Q: The target is a DUF3368 domain-containing protein from Aequorivita, possibly just one domain of it: MDNTIISDTSCLISLDKLGMLHLLKEFYKEITITPEVSLEWGKSVPNWIVETKAQNTKLQSKLESKLGKGEASSIVLALELQPSIVIIDEAKGRKIAKTYNLEIIGTLGILILAFKNGYLDDLENTLLQLKSNGFRVSDILLQKVIDSSKPK
The starting binder is a nanobody: QVQLVESGGGSVQAGGSLRLSCAASGNTSSIYAMGWFRQAPGKEREGVAALLVAIGDTYYADSVKGRFTVSLDNAKNTVYLQMNSLKPEDTALYYCAAAKRVDLRRLFSPSGYDYWGQGTQVTVSA

Modelled complex:
Amino acid sequence: MDNTIISDTSCLISLDKLGMLHLLKEFYKEITITPEVSLEWGKSVPNWIVETKAQNTKLQSKLESKLGKGEASSIVLALELQPSIVIIDEAKGRKIAKTYNLEIIGTLGILILAFKNGYLDDLENTLLQLKSNGFRVSDILLQKVIDSSKPK
Amino acid sequence: QVQLVESGGGSVQAGGSLRLSCAASGNTSSIYAMGWFRQAPGKEREGVAALLVAIGDTYYADSVKGRFTVSLDNAKNTVYLQMNSLKPEDTALYYCAAAKRVDLRRLFSPSGYDYWGQGTQVTVSA
Repeated sequence: MDNTIISDTSCLISLDKLGMLHLLKEFYKEITITPEVSLEWGKSVPNWIVETKAQNTKLQSKLESKLGKGEASSIVLALELQPSIVIIDEAKGRKIAKTYNLEIIGTLGILILAFKNGYLDDLENTLLQLKSNGFRVSDILLQKVIDSSKPK
Repeated sequence: QVQLVESGGGSVQAGGSLRLSCAASGNTSSIYAMGWFRQAPGKEREGVAALLVAIGDTYYADSVKGRFTVSLDNAKNTVYLQMNSLKPEDTALYYCAAAKRVDLRRLFSPSGYDYWGQGTQVTVSA
């Protein structure tokens, strides 16, 4: 049974700034976002990104007290569309998703997988650009990822 | 090119624990994901747990969350499945699988994996 891949806004913005949004199409053919994520992103949605509204508005409103609308709606939609994986980066959002037993991955993980699968040639430069574009990641984690990507 | 050999199966009473091992050999540097699957008689093979080798993230089917843990020993090229609080419905032939490419959509689908072990039997008695 295939997982539905649901993306929060952060990954879309980050990959778009890198000129690498196509990686999501190449890996997954189709990903799903909520109308809230679409609004936060503010760009025309490519035809391979499916927009789906979460139905549990009570839970979504509860989560919006702690999270942005994109994150809250993405978590609720992931609960509705299981099996699913949520692409989500913000620490509080990731923690809350885990308390609901959702499976998650971050933008960093997407880029590492793209590199390991041959879709990305220069992980180190890409990660440095990601950080310079404003993606929040600790220098320690970033260096650990870069070091783990080098030939042994 | 890649060979997978499972071990650690056996019989245990409900509530008990088992640890399965999957030793990988051959061109293991090409492996990006490892998965555990199971098949009970008369049922389809179903995904149980998966691990993304490069980033260490782990994923679990709802039926085993909180009870099973997958882990990797890079030095030994061995993936483990720690199974706790076992139930009779966990009785199945358990397979290790490996993928050359990672497909997050197919982490729990047999079609997402390129290499398979022979399986090890787990039997949980009431």
Which part of the target are we looking at?

A: A site combining helices, including F27, Y28 and the stretch from L108 to N117, with strand residues I5, I85 and E103 to I105, and the N-terminal loop. Every structure and binding effect here is inferred by computation, not observed. Numbering runs sequentially along each chain, with no antibody scheme. The starting nanobody has no reliably predicted position on the target. Each design mutates the template, meaning the best design so far.

Q: If the D57E variant in CDR2 were built, would it be predicted to bind better than the starting design?

A: Most likely, yes. The model now places the binder with confidence, and E57 forms a salt bridge with the target's R94. Glutamate's extra carbon may help its charge reach that far. This becomes the template.

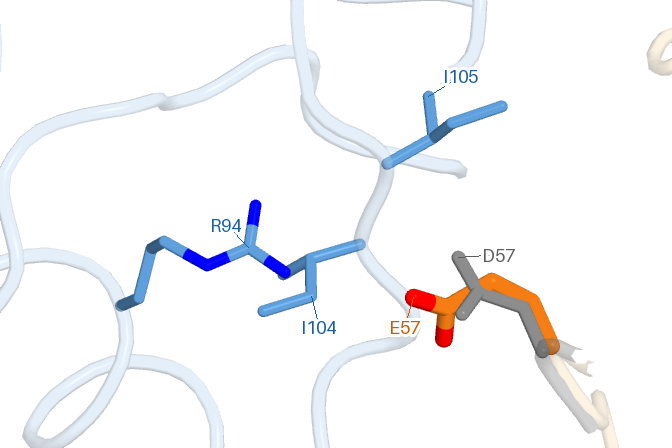
D57E with target residues R94, I104 and I105, showing the old side chain in gray, the new in orange and the target's residues in blue. Throughout, dashed lines are the polar contacts of just the one model drawn; the discussion ignores those that don't recur across predictions.

Q: How does R106S in CDR3 affect the favourability of binding?

A: It is predicted to drop sharply. R106 makes a salt bridge with the target's D2, and serine has neither the charge nor the reach to replace it. The binder can no longer be placed reliably, so R106 stays.

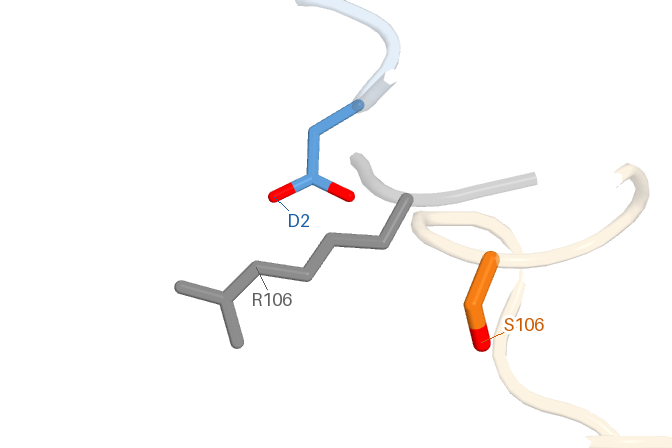
R106S with the target's D2.

Q: What does L52F in CDR2 do to binding?

A: It greatly weakens predicted binding. L52 rests against the target's L113, while phenylalanine leaves the docking uncertain. Both are hydrophobic, so the rigid ring is probably too bulky here. The template keeps leucine.

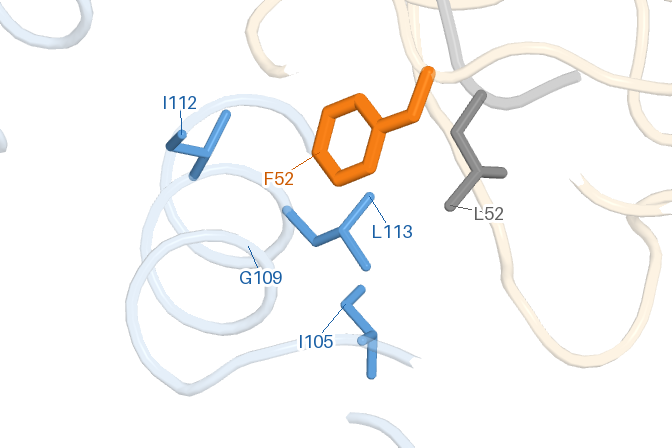
L52F with target residues I105, G109, I112 and L113.

Q: Does R105N in CDR3 improve on the template's predicted affinity?

A: No, the predicted affinity is poorer. R105 pairs backbone to backbone with the target's N3, lies against I5, Y28 and K29, and hydrogen-bonds to Y28's backbone. Asparagine yields no dependable complex, perhaps because it is too short to span that surface. R105 stays.

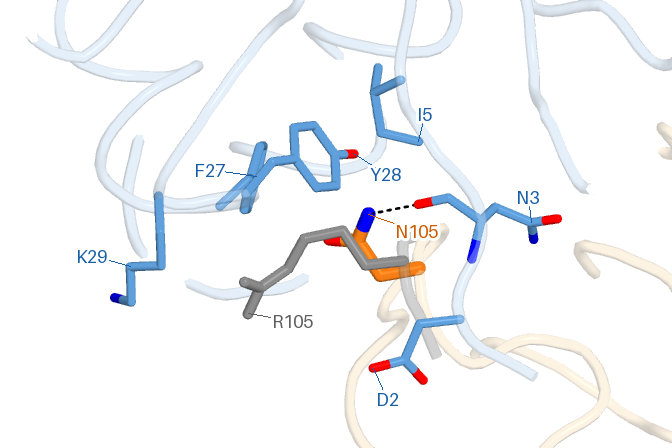
R105N with target residues N3, I5, Y28 and K29.

Q: Does Y32V in CDR1 strengthen or weaken the complex?

A: It strengthens the modelled complex greatly and joins the template. Tyrosine touches the target's K116 and hydrogen-bonds to its backbone, whereas valine keeps only the packing. Losing a bond doesn't explain a gain, though a smaller side chain may let the binder settle more comfortably.

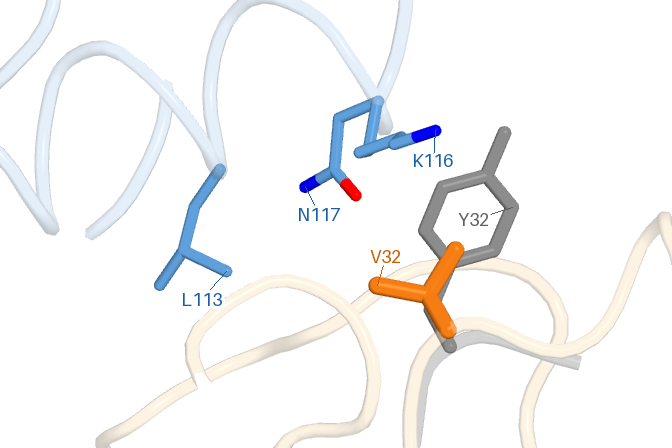
Y32V with target residues L113, K116 and N117.

Q: Would a variant with R105T in CDR3 be expected to beat the template?

A: Probably not; it would fall far short, so arginine stays. Threonine retains the backbone pairing with the target's N3 and the packing on I5 and Y28, but loses K29 and the bond to Y28's backbone. In CDR2, T58 gains a backbone bond to the target's K98, while A54 and I55 lose packing. Arginine's long reach seems to help seat the whole binder.

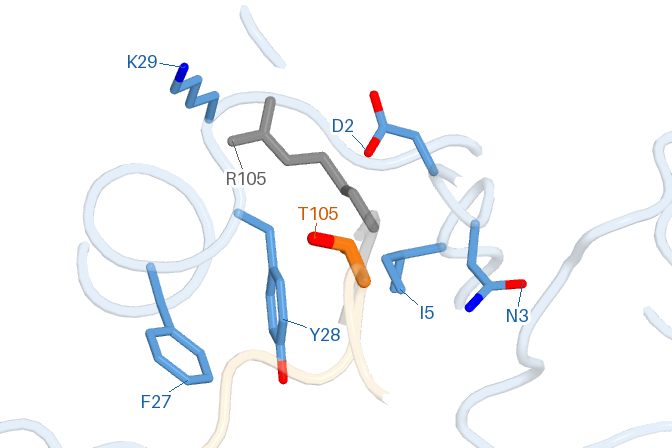
R105T with target residues N3, I5, Y28 and K29.

Q: What happens to the favourability of binding with D103E in CDR3?

A: It falls steeply in the prediction, and the template keeps aspartate. D103 only grazes the target's F27 and Y28, and glutamate grazes F27 alone. The binder's R101 also loses a hydrogen bond to the target's Y119. Such light contacts hardly explain the drop; the longer side chain may disturb the loop.

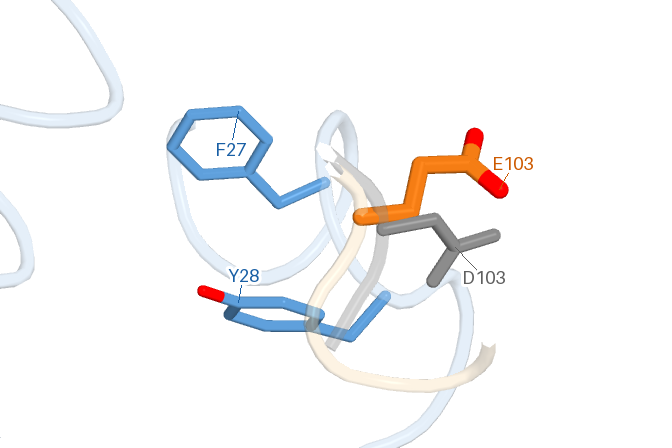
D103E with target residues F27 and Y28.

Q: What does S109L in CDR3 do to binding?

A: It weakens predicted binding. Serine hydrogen-bonds to the target's D2, while leucine just brushes M1 and D2. The binder's R105 gains packing on D2, but a greasy side chain probably makes a poor neighbour for that acid. S109 stays.

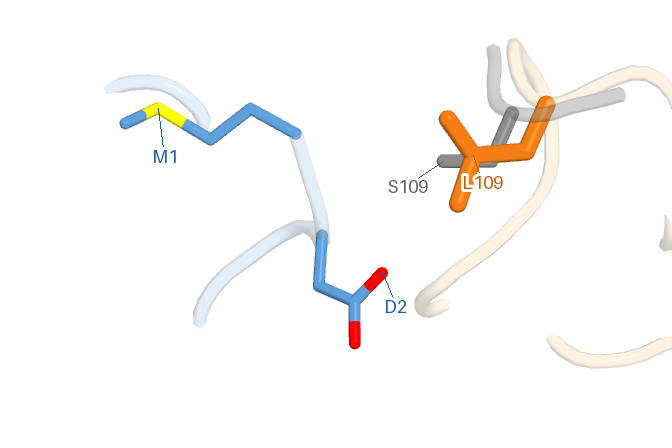
S109L with target residues M1 and D2.

Q: Does V102T in CDR3 give better predicted affinity than the template has?

A: No, poorer affinity is expected, so it is set aside. Both residues pack against the target's L113 and bond to N117 through their backbone, but the binder's R106 loses its salt bridge with D2. Threonine's hydroxyl may sit badly beside leucine and shift the loop.

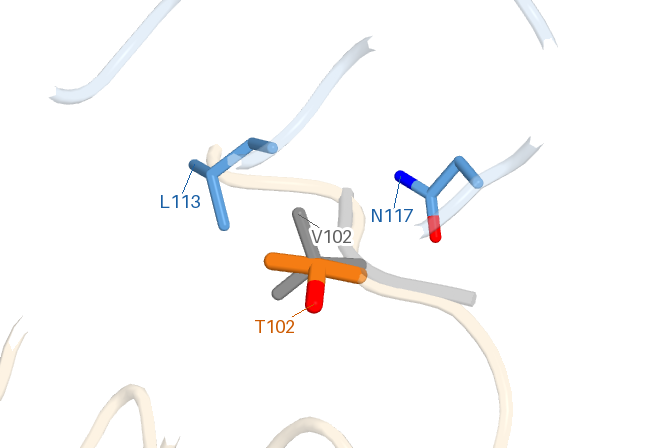
V102T with target residues L113 and N117.

Q: Is the complex stronger or weaker with I55L in CDR2?

A: Stronger, by prediction, and leucine enters the template. Isoleucine contacts the target's I105, G109 and I112; leucine contacts L108 and I112, and the binder's A54 trades K116 for I112. Moving the branch outward seems to suit this hydrophobic helix face, even though the binder's R101 and S109 lose their hydrogen bonds to Y119 and D2.

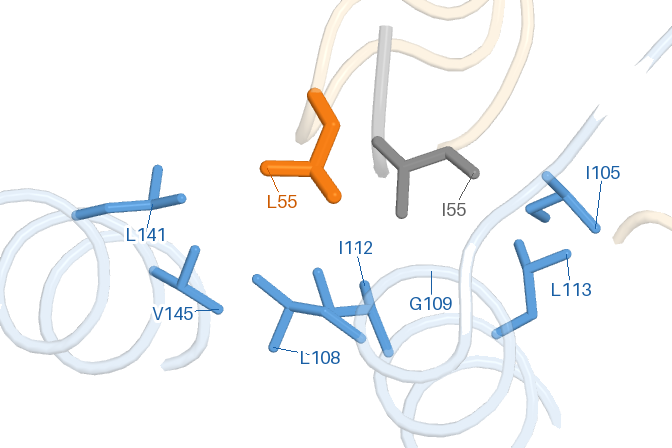
I55L with target residues I105, L108, G109 and I112.

Q: If D103N were built into CDR3, would it be expected to outdo the template?

A: Probably not; it would fall short. The binder docks differently, with asparagine against the target's Q82, whereas aspartate skims F27 and Y28. The size is nearly unchanged, so the negative charge may help maintain the template's arrangement. D103 stays.

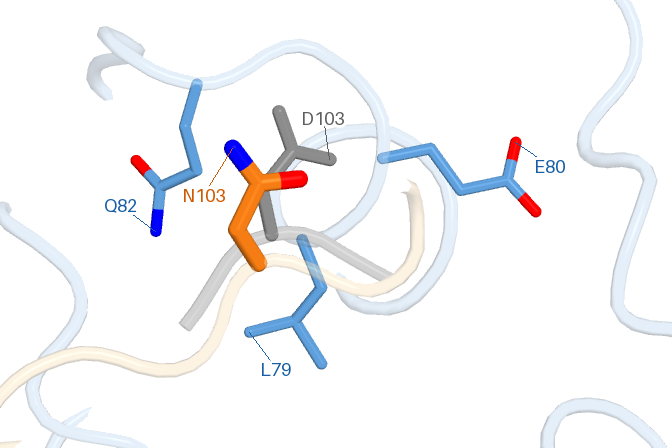
D103N with target residues L79, E80 and Q82, the old binder overlaid on the new pose.

Q: How is the favourability of binding affected by L104F in CDR3?

A: The computed favourability goes far down. L104 nestles among the target's Y28, I85, I105 and L113, and its backbone bonds to N3. With phenylalanine there is no trustworthy placement, which suggests this hydrophobic pocket cannot take the ring. Leucine stays.

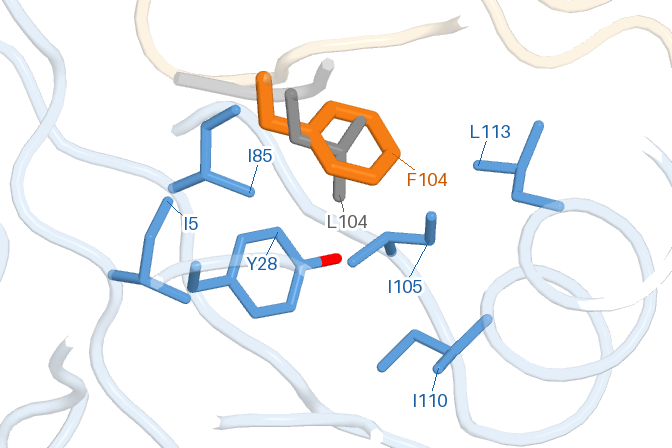
L104F with target residues Y28, I85, I105 and L113.

Q: What does Y59T in CDR2 do to binding?

A: It weakens predicted binding severely. Tyrosine lies against the target's I85 and E103 and hydrogen-bonds to the backbone of I104. Threonine leaves the docking unresolved, probably because it has a hydroxyl but lacks the ring's surface and reach. Y59 stays.

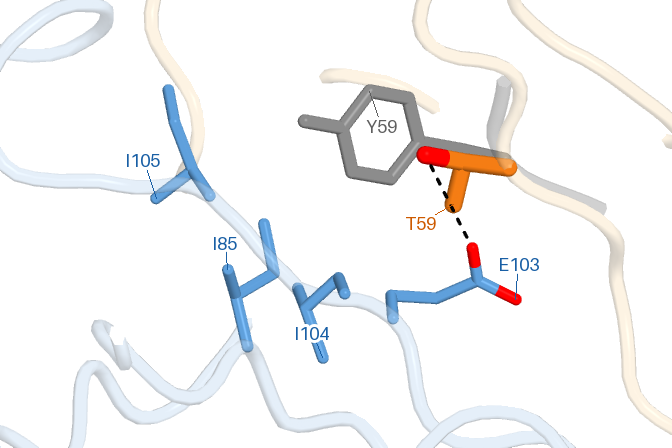
Y59T with target residues I85, E103 and I104.

Q: Does V102P in CDR3 give the binder better computed affinity than the template?

A: Yes, better predicted affinity, and it becomes the template. Proline keeps the backbone bond to the target's N117 but gives up valine's packing on L113. The contacts don't account for the gain; proline may stiffen the loop in a shape suited to binding.

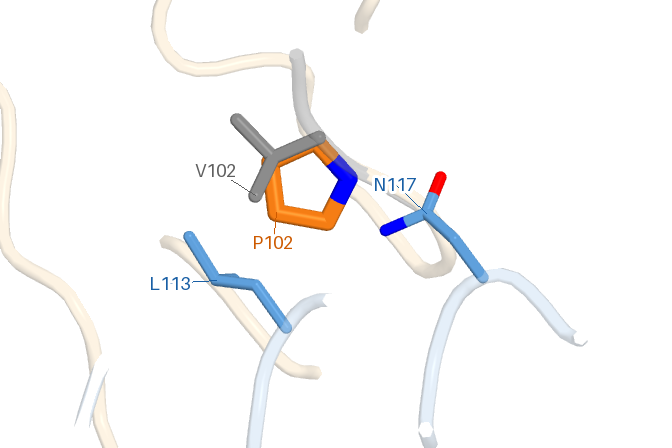
V102P with target residues L113 and N117.

Q: Does R101Y in CDR3 strengthen or weaken the complex?

A: Neither; the predictions are about even, so the template keeps arginine. Both side chains lean on the target's N117, and only arginine bonds to its backbone. That bond and the positive charge appear dispensable here.

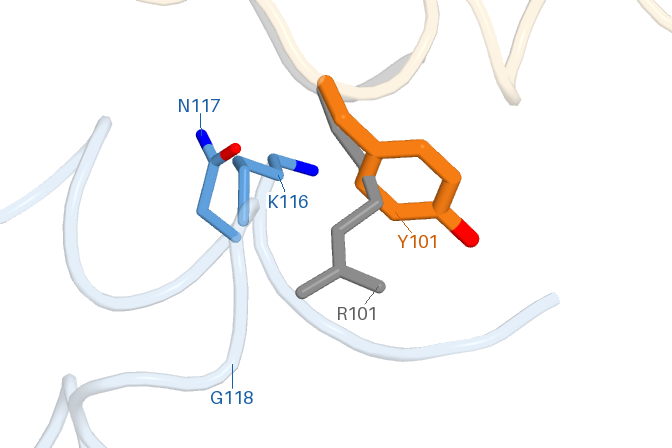
R101Y with target residues K116, N117 and G118.

Q: Would an E57Q variant in CDR2 be predicted to bind better than the template?

A: Probably not; it is expected to fall far behind, and glutamate stays. In this template E57 no longer bridges to the target's R94 and only skims I104, I105 and G109. Glutamine gains a bond to I104's backbone, the binder's S109 regains its bond to D2, and L55 shifts from L108 to G109. However, the binder's A54 loses I112, and R105 loses a bond to F27's backbone. Since aspartate also fared worse earlier, charge and length may both matter for seating the binder.

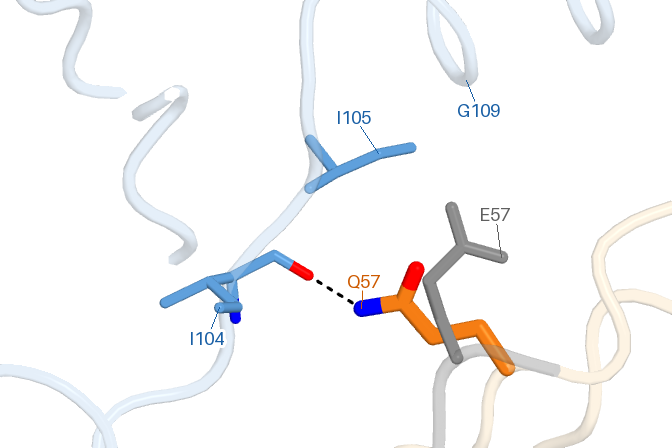
E57Q with target residues I104, I105 and G109.

Q: How does R105Y in CDR3 change the favourability of binding?

A: It is predicted to fall a long way, so arginine stays. Here R105 pairs with the backbone of the target's N3, packs against I5 and Y28, and bonds to the backbones of F27 and Y28. Tyrosine gives no reliable complex. Taken with asparagine and threonine, this suggests that bulk or polarity cannot replace arginine's flexible chain and charged, hydrogen-bonding tip.

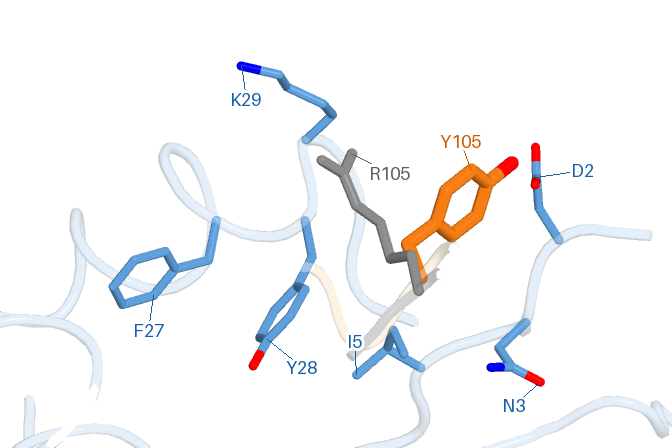
R105Y with target residues N3, I5, F27 and Y28.

Q: Which design is best overall?

A: The one carrying Y32V, I55L, D57E and V102P. It has a confidently modelled interface and is predicted to bind far better than the start: QVQLVESGGGSVQAGGSLRLSCAASGNTSSIVAMGWFRQAPGKEREGVAALLVALGETYYADSVKGRFTVSLDNAKNTVYLQMNSLKPEDTALYYCAAAKRPDLRRLFSPSGYDYWGQGTQVTVSA

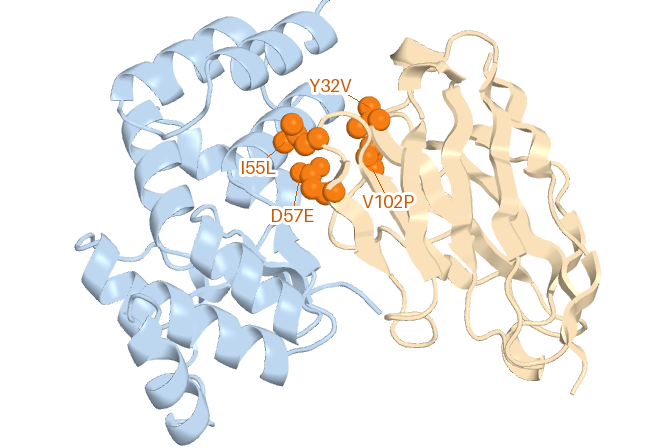
The final complex, with the target in pale blue, the binder in pale orange and side chains that differ from the start as orange spheres.

Q: What does this target want from a binder?

A: The predictions favor aliphatic side chains on its hydrophobic surfaces: the binder's L104 in the pocket of Y28, I85, I105 and L113, L52 against L113, and L55 against L108 and I112. Around these they favor long side chains that make polar bonds: R105 to the backbones of the target's F27 and Y28, R106 to D2, and Y59 to the backbone of I104. The binder's framework also contributes, with Y60 and K65 engaging the target's E103, though neither was varied.

Elsewhere on the binder, they favor compact valine at 32, proline at 102, glutamate at 57, aspartate at 103 and serine at 109, while 101 accepts arginine or tyrosine. They argue against phenylalanine at 52 or 104, replacing the arginines at 105 and 106, shortening Y59, and neutralizing the acids at 57 and 103, even though those acids touch the target only lightly.